Client: A methionine sits on a loop at the binding site of this target, an anti-sigma factor antagonist from Nocardiaceae. The target's sequence is: MSDSDAVSGGATPFGSQGFEIAVAWNGRIVVLSVFGSLDMVSAPQLSESILNALANKPAAIIVDLTGVEFLASAGMTVLVAANEQAKESVPFGVVADGPAIGRPMKMVGLDKELTMYSTVDAALAAMSAA

The starting design, a 94-residue minibinder, is: SEPLSEEEERELERLLARFIEAYIRYEESGSEEALAEIERLAFEIERRFRGKERAAYRRLREAARRRGVDPELVVFFFMDAILKVALIRRLARR

Backbone model:
Amino acid sequence: MSDSDAVSGGATPFGSQGFEIAVAWNGRIVVLSVFGSLDMVSAPQLSESILNALANKPAAIIVDLTGVEFLASAGMTVLVAANEQAKESVPFGVVADGPAIGRPMKMVGLDKELTMYSTVDAALAAMSAA
Amino acid sequence: SEPLSEEEERELERLLARFIEAYIRYEESGSEEALAEIERLAFEIERRFRGKERAAYRRLREAARRRGVDPELVVFFFMDAILKVALIRRLARR
């Protein structure tokens, strides 16, 4: 219980108060986990991370938004553009759920443009079966 | 989210008032001119308040409530206006 009592801004660098991307490989599937605010200032970093991941020729890419605190339209734009670039070569999936992230994406119709999953585990299962 | 300066607050409030008025005209009439104004203002607000969108969305909801308009519908139209233009640009490049 000791670490649960600590009140810190997190273990991340100062700049991550707004934004961070963690890259992890599950076999040949790459998972990009996004934290903080995904907006016009931070969205280019996600775009770069996706392009870098694609250069490593993964079997699939998953963008995990479960750590995102705030999603602006600029973040949605990057996801659509990245999907268009990726789907010519690899399966592309987005993990988003809940009223702050998943619902706005579905309301603007992104669930018809992107393959969306409610959990990382669901995305991994789907990408592995393919 | 980033705090806004007093000047930024006044400017954002002015732009949001114009956005809400265009939204109301669009809801009442379906005016193409009102829709174009919505789109222009949404892009201007997002560009001018880069990295401060969380505060801008909060102020947009507050402004909508003051005008008796559903704040979630107004935020939806704001986001959809920006995304729709991005989608149009993407399709034009195919």

How should I read the mutations?

Consultant: Each round mutates the binder and is judged against the best design so far. All structures and effects come from comparing computed models of the interface, and none is measured.

Client: Round 1 is Arg54→Gln + Leu83→Phe. Arg54, in helix 3, contacts the target's Phe70 and forms a salt bridge with its Glu69. Leu83, in helix 4, lies against the target's Met76, Val108 and Leu110. What happens?

Consultant: The predicted effect is negative, and no reliable binding arrangement emerges. Losing the charge or crowding the hydrophobic patch could be responsible, but the two cannot be separated.

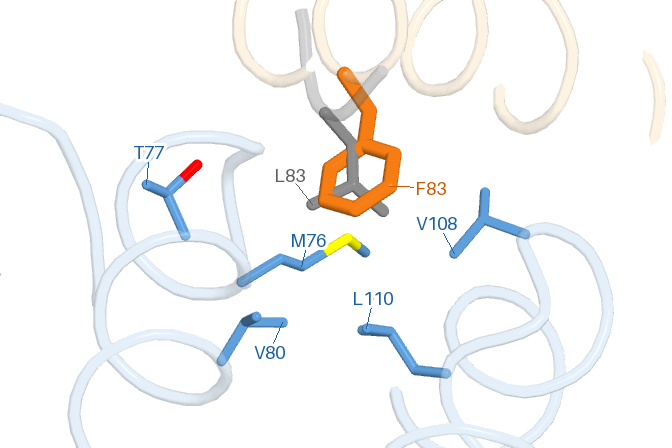
Leu83→Phe near target Met76, Val108 and Leu110, with the old side chain gray, the new one orange and target residues blue. In every panel, a dashed line is a polar contact in that particular model; some don't hold up in repeat predictions, and the text doesn't count them.

Client: Round 2 is Asp80→Gly, in helix 4, where the aspartate grazes the target's Val108.

Consultant: This is expected to help greatly and is carried forward. Gly80 also just grazes Val108, while the binder's Phe76 leaves that valine for the target's Arg103 and Pro104. Removing a charge beside a hydrophobic surface probably lets the helix settle better.

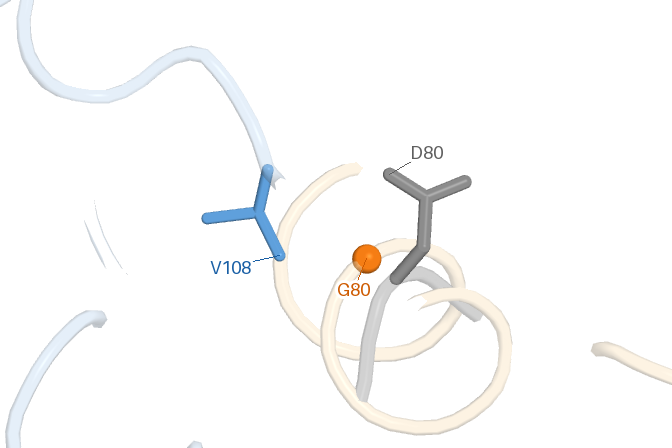
Asp80→Gly beside target Val108.

Client: What about round 3, Arg47→Glu? This helix 2 arginine only brushes the target's loop methionine, Met40.

Consultant: It is predicted to be tolerated, with no real gain, and is not kept. Glu47 rests more fully against Met40, but that contact apparently adds little.

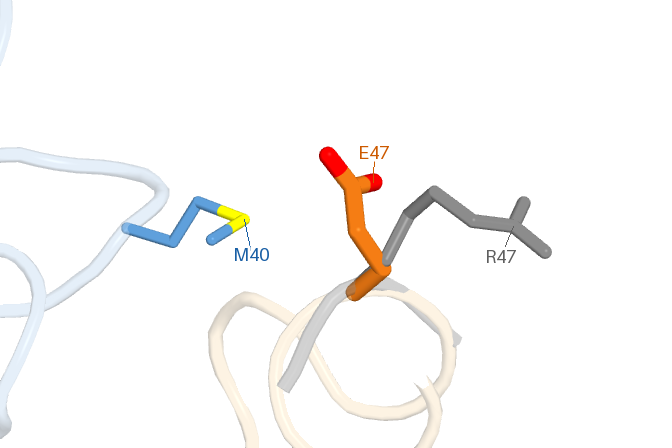
Arg47→Glu beside target Met40.

Client: Round 4 is Arg94→Met, at the binder's tail, in marginal contact with the target's Glu84.

Consultant: The predicted effect is neutral, so Arg94 stays. Met94 has no lasting target contact, although the binder's Leu83 gains one with the target's Thr77. The tail seems to contribute little in this design.

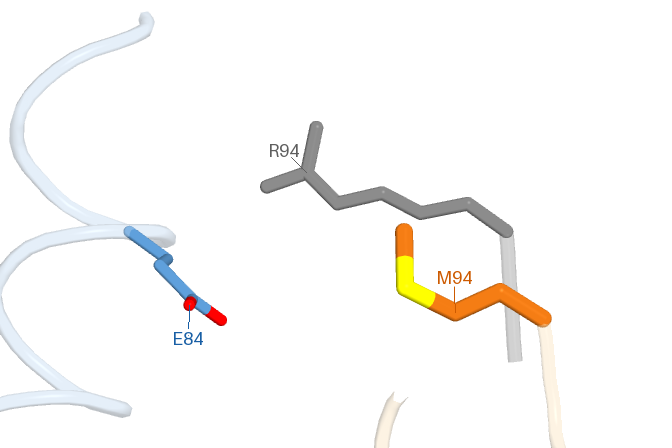
Arg94→Met near target Glu84.

Client: In round 5, Arg90→Pro replaces a helix 4 residue that lies on the target's Ala81 and forms a salt bridge with its Glu84.

Consultant: That is predicted to be severely damaging. Pro90 loses these contacts, though the binder's Tyr57 gains a hydrogen bond to the target's Ser73. Proline lacks a backbone NH, so it probably distorts the helix as well as removing the charge.

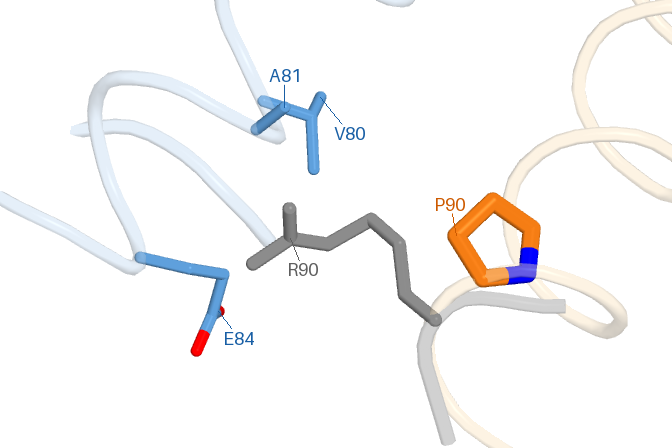
Arg90→Pro with target Val80, Ala81 and Glu84.

Client: Round 6 is Glu46→Ser. From helix 2, the glutamate leans on the target's Met40 and hydrogen-bonds to the backbone of its Ala74.

Consultant: It is expected to hurt badly. The binder can no longer be placed with confidence, perhaps because serine is too short to cover Met40 or reach that backbone.

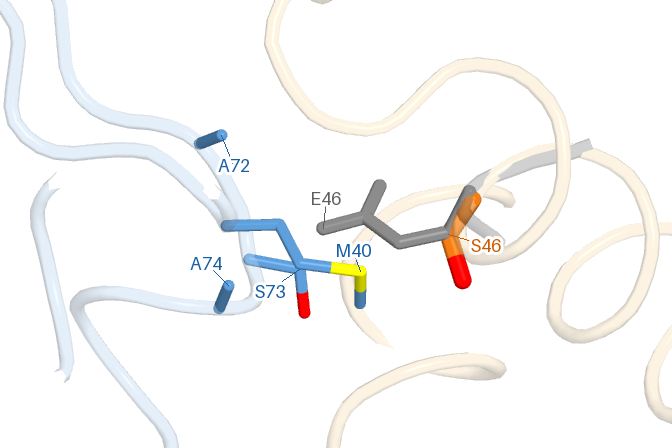
Glu46→Ser, overlaid on the earlier design's pose, near target Met40 and Ala74.

Client: And round 7, Gly51→Leu? This loop glycine lightly touches the target's Asp39 and Val41.

Consultant: The predicted effect is strongly negative, leaving the docking uncertain. The loop may need glycine's unusual backbone angles, or there may be no room for leucine.

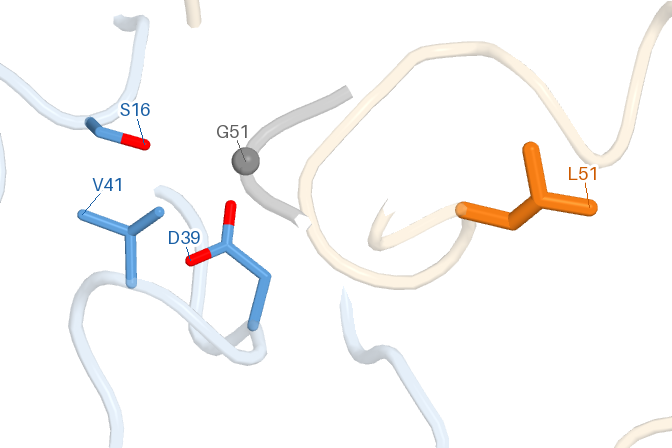
Gly51→Leu, overlaid on the earlier design's pose, near target Asp39 and Val41.

Client: Round 8 is Glu53→Ala, in helix 3. The glutamate sits against the target's like-charged Asp39, contacts its Phe70 and Ala72, and hydrogen-bonds to its Met40 backbone.

Consultant: This is predicted to destabilize the complex greatly, and no dependable arrangement remains. The hydrogen bond and packing likely outweigh any repulsion from Asp39.

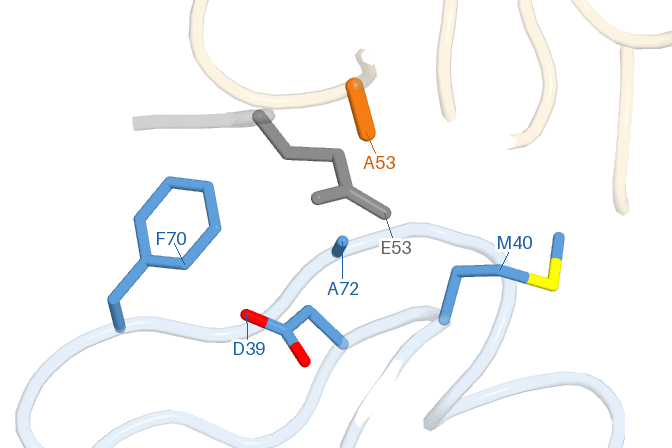
Glu53→Ala among target Asp39, Met40, Phe70 and Ala72.

Client: Round 9 is Ile88→Glu + Leu91→Arg. Both are in helix 4, and neither old residue consistently touches the target.

Consultant: The pair is predicted to be highly advantageous and joins Gly80 in the best design so far. Arg91 forms salt bridges with the target's Glu84 and Glu113, while Glu88 stays off the interface. The binder's Leu83 adds contact with the target's Thr77 and a backbone hydrogen bond to its Ser73. Matching the acidic patch is a plausible reason, though neither mutation is tested alone.

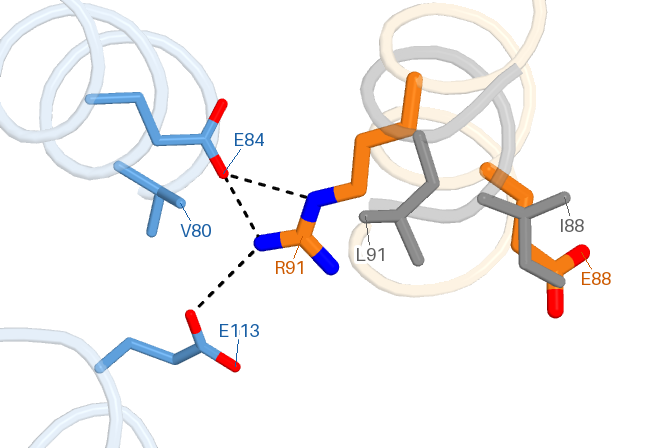
Ile88→Glu + Leu91→Arg with target Val80, Glu84 and Glu113.

Client: Round 10 is Glu46→Val. The glutamate still rests on the target's Met40.

Consultant: Valine is expected to hurt a great deal, and the model finds no convincing placement. Like serine, it may lack the reach, and its branched shape also suits helices less well.

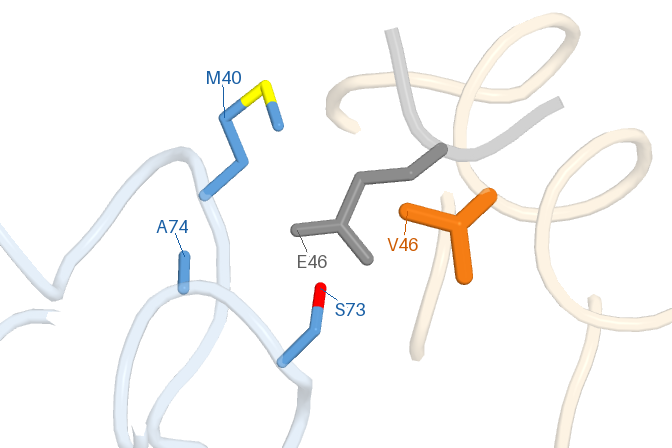
Glu46→Val near target Met40, Ser73 and Ala74.

Client: Round 11 is Leu87→Tyr + Arg91→Gln. In helix 4, Leu87 contacts the target's Val80, and Arg91 pairs with its Glu84 and Glu113.

Consultant: Together they are predicted to be very damaging, with no trustworthy pose. Glutamine cannot form salt bridges and tyrosine may be too bulky, but this round cannot divide the blame.

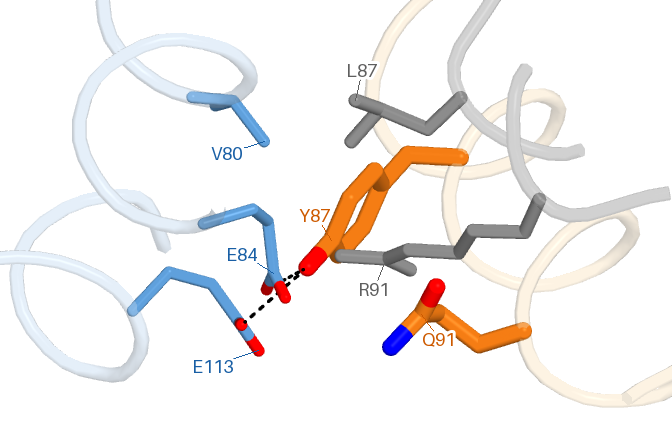
Leu87→Tyr + Arg91→Gln with target Val80, Glu84 and Glu113.

Client: How about round 12, Met79→Lys? This helix 4 methionine nestles against the target's Ala72, Ser73 and Met76, and its backbone hydrogen-bonds to that serine.

Consultant: The predicted effect is sharply negative, and the binder's position becomes unclear. Lysine is similar in length but would probably bury a charge on a largely nonpolar surface.

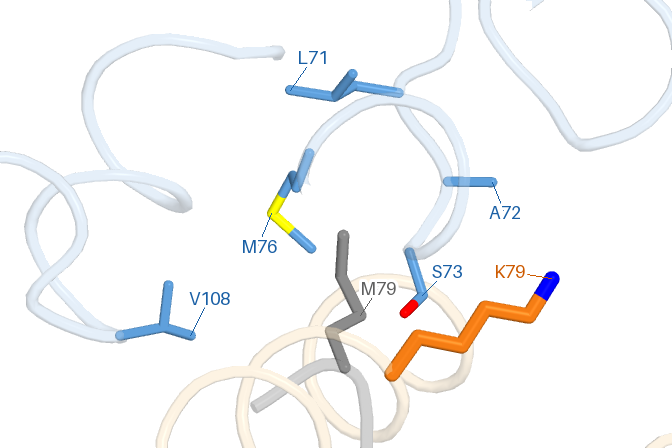
Met79→Lys near target Ala72, Ser73 and Met76.

Client: Round 13 is Arg50→Lys + Ala86→Gly. The loop arginine touches the target's Met40, and the helix 4 alanine touches its Thr77.

Consultant: This combination is expected to hurt. Lys50 keeps the Met40 contact, but Gly86 hardly reaches Thr77, and the binder's Leu83 loses its backbone hydrogen bond to the target's Ser73. Glycine may loosen the helix, although lysine could contribute too.

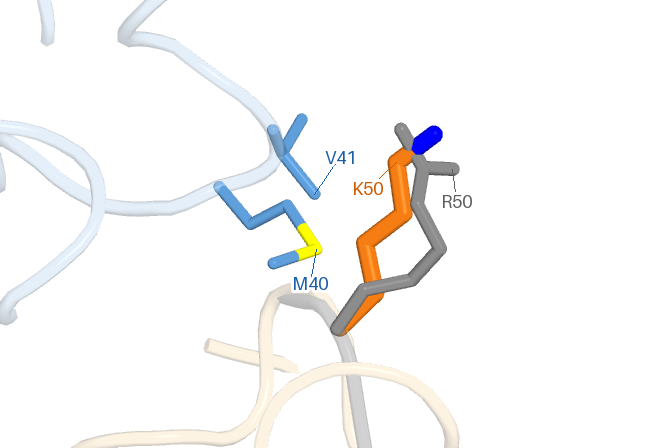
Arg50→Lys beside target Met40 and Val41.

Client: Round 14 takes Leu87→Tyr alone, changing the leucine that meets the target's Val80.

Consultant: It is predicted to destabilize the complex severely. Tyr87 only skims the target's Glu84, and the binder's Arg91 loses its bridge to that residue. The binder's Met79 and Leu83 lose their backbone hydrogen bonds to the target's Ser73, though Leu83 gains contact with target Val108. The larger ring seems to displace helix 4, which could also account for round 11.

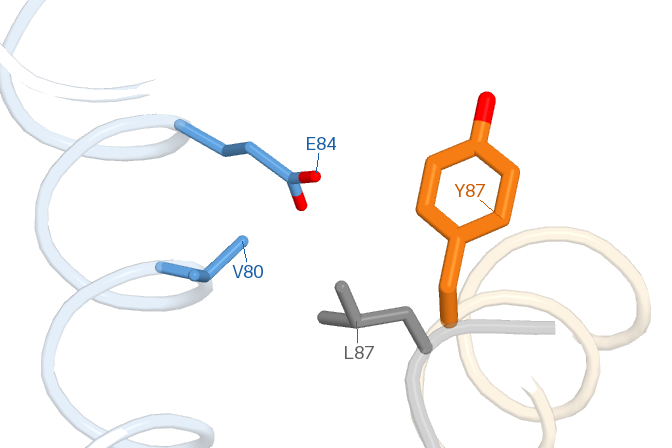
Leu87→Tyr near target Val80 and Glu84.

Client: Round 15 is Glu46→Val + Arg54→Ile. Glu46 contacts the target's Met40, while Arg54 now hydrogen-bonds to the target's Ser37 and lies on its Phe70.

Consultant: The predicted effect is heavily negative, without a well-defined complex. Val46 alone is already very damaging in the predictions, so this says little about Ile54.

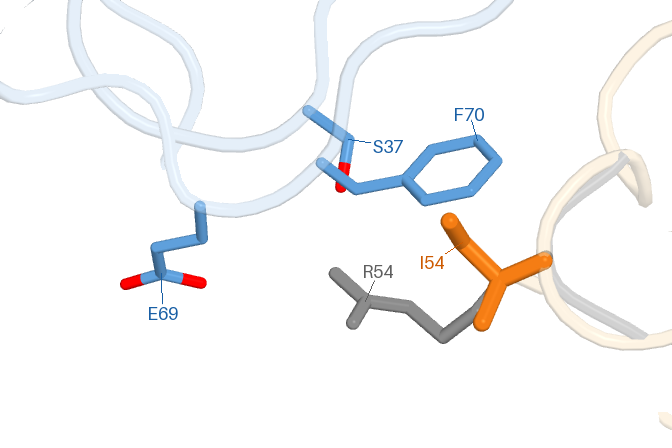
Arg54→Ile, overlaid on the earlier design's pose, near target Ser37, Glu69 and Phe70.

Client: Round 16 is Phe76→His + Arg90→Phe, both in helix 4. Phe76 touches the target's Arg103, Pro104 and Met107, and Arg90 touches its Ala81.

Consultant: These are expected to hurt severely. His76 keeps Pro104 and Met107 but loses Arg103, while Phe90 contacts the target's Ala81 and Glu84. The target's Ser73 gains a hydrogen bond with binder Glu46 but loses those to the backbones of binder Met79 and Leu83, and Leu83 leaves target Thr77. Helix 4 probably shifts, through either mutation or both.

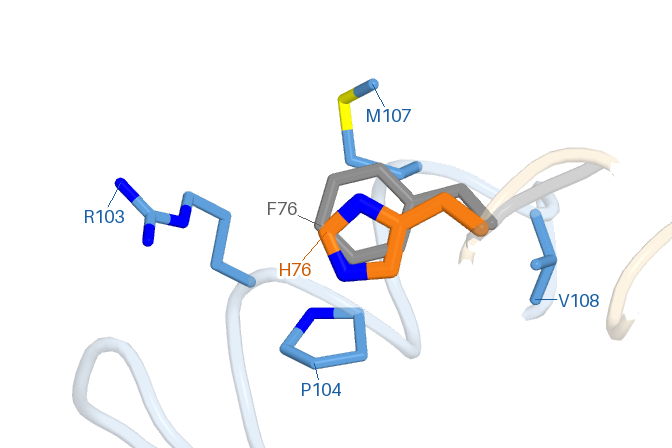
Phe76→His with target Arg103, Pro104 and Met107.

Client: Round 17 is Arg50→Pro, at the loop position against the target's Met40.

Consultant: Proline is predicted to stabilize the complex and is kept. It touches Met40 just as arginine does, so the contacts do not explain the gain. It may stiffen the loop in a suitable shape.

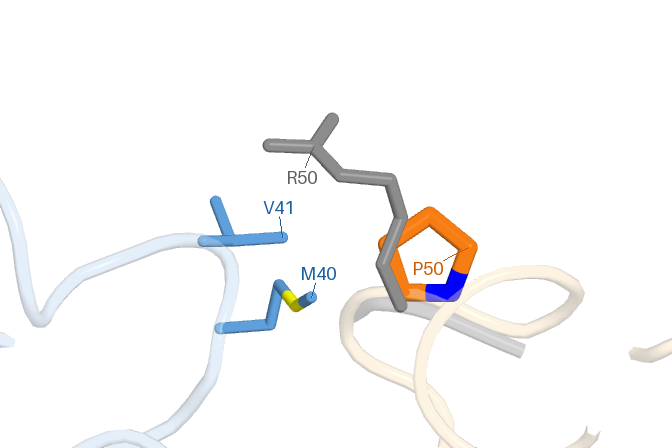
Arg50→Pro beside target Met40 and Val41.

Client: Round 18 is Glu46→Ala + Leu83→Gly. Glu46 rests on the target's Met40. Leu83 contacts the target's Met76, Thr77 and Leu110, with a backbone hydrogen bond to its Ser73.

Consultant: The pair is predicted to be highly damaging, and no credible docking remains. Both mutations strip away packing surface, and glycine may also weaken the helix, but their shares are unknown.

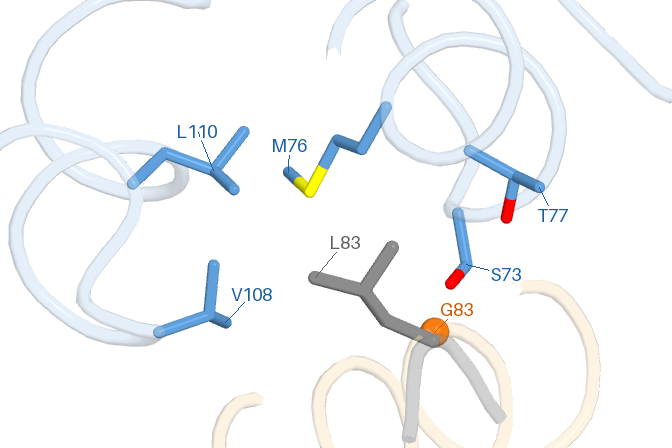
Leu83→Gly, overlaid on the earlier design's pose, near target Met76, Thr77 and Leu110.

Client: Which design comes out best overall?

Consultant: The one carrying Arg50→Pro + Asp80→Gly + Ile88→Glu + Leu91→Arg, whose predicted effect relative to the start is strongly positive. Its sequence is: SEPLSEEEERELERLLARFIEAYIRYEESGSEEALAEIERLAFEIERRFPGKERAAYRRLREAARRRGVDPELVVFFFMGAILKVALERRRARR

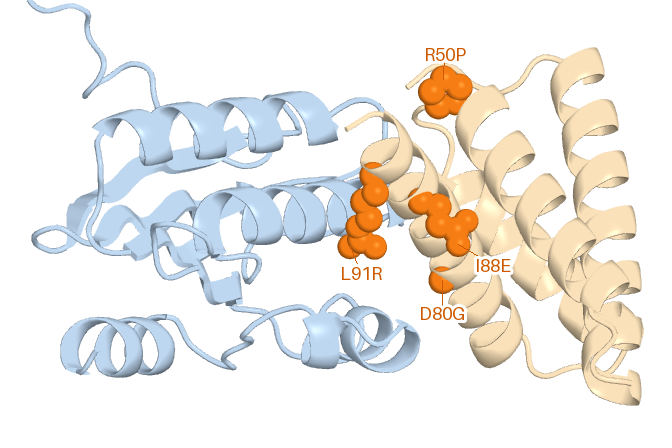
The whole final complex, with the target pale blue, the binder pale orange and side chains that differ from the start as orange spheres.

Client: So what does this target want from a binder?

Consultant: Around the target's Met40 and Phe70, the predictions favor long glutamates at binder positions 46 and 53, with proline at 50 and glycine at 51 in the loop between. The binder's Arg54 and Tyr57 also line this region, though neither is tested alone.

Along helix 4, they favor nonpolar Met79, Leu83 and Leu87 against the target's Met76, Thr77 and Val80, with backbone hydrogen bonds to its Ser73. The binder's Phe76 and Ala86 extend that face, and glycine is preferred to aspartate at 80. The evidence for 76, 83 and 86 comes only from paired mutations. Near the target's acidic Glu84 and Glu113, the favored design has a positive Arg91, introduced together with Glu88.

The predictions argue against shortening binder residues 46 or 53, adding bulk at 51 or 87, putting a charge at 79, or placing proline within the helix at 90.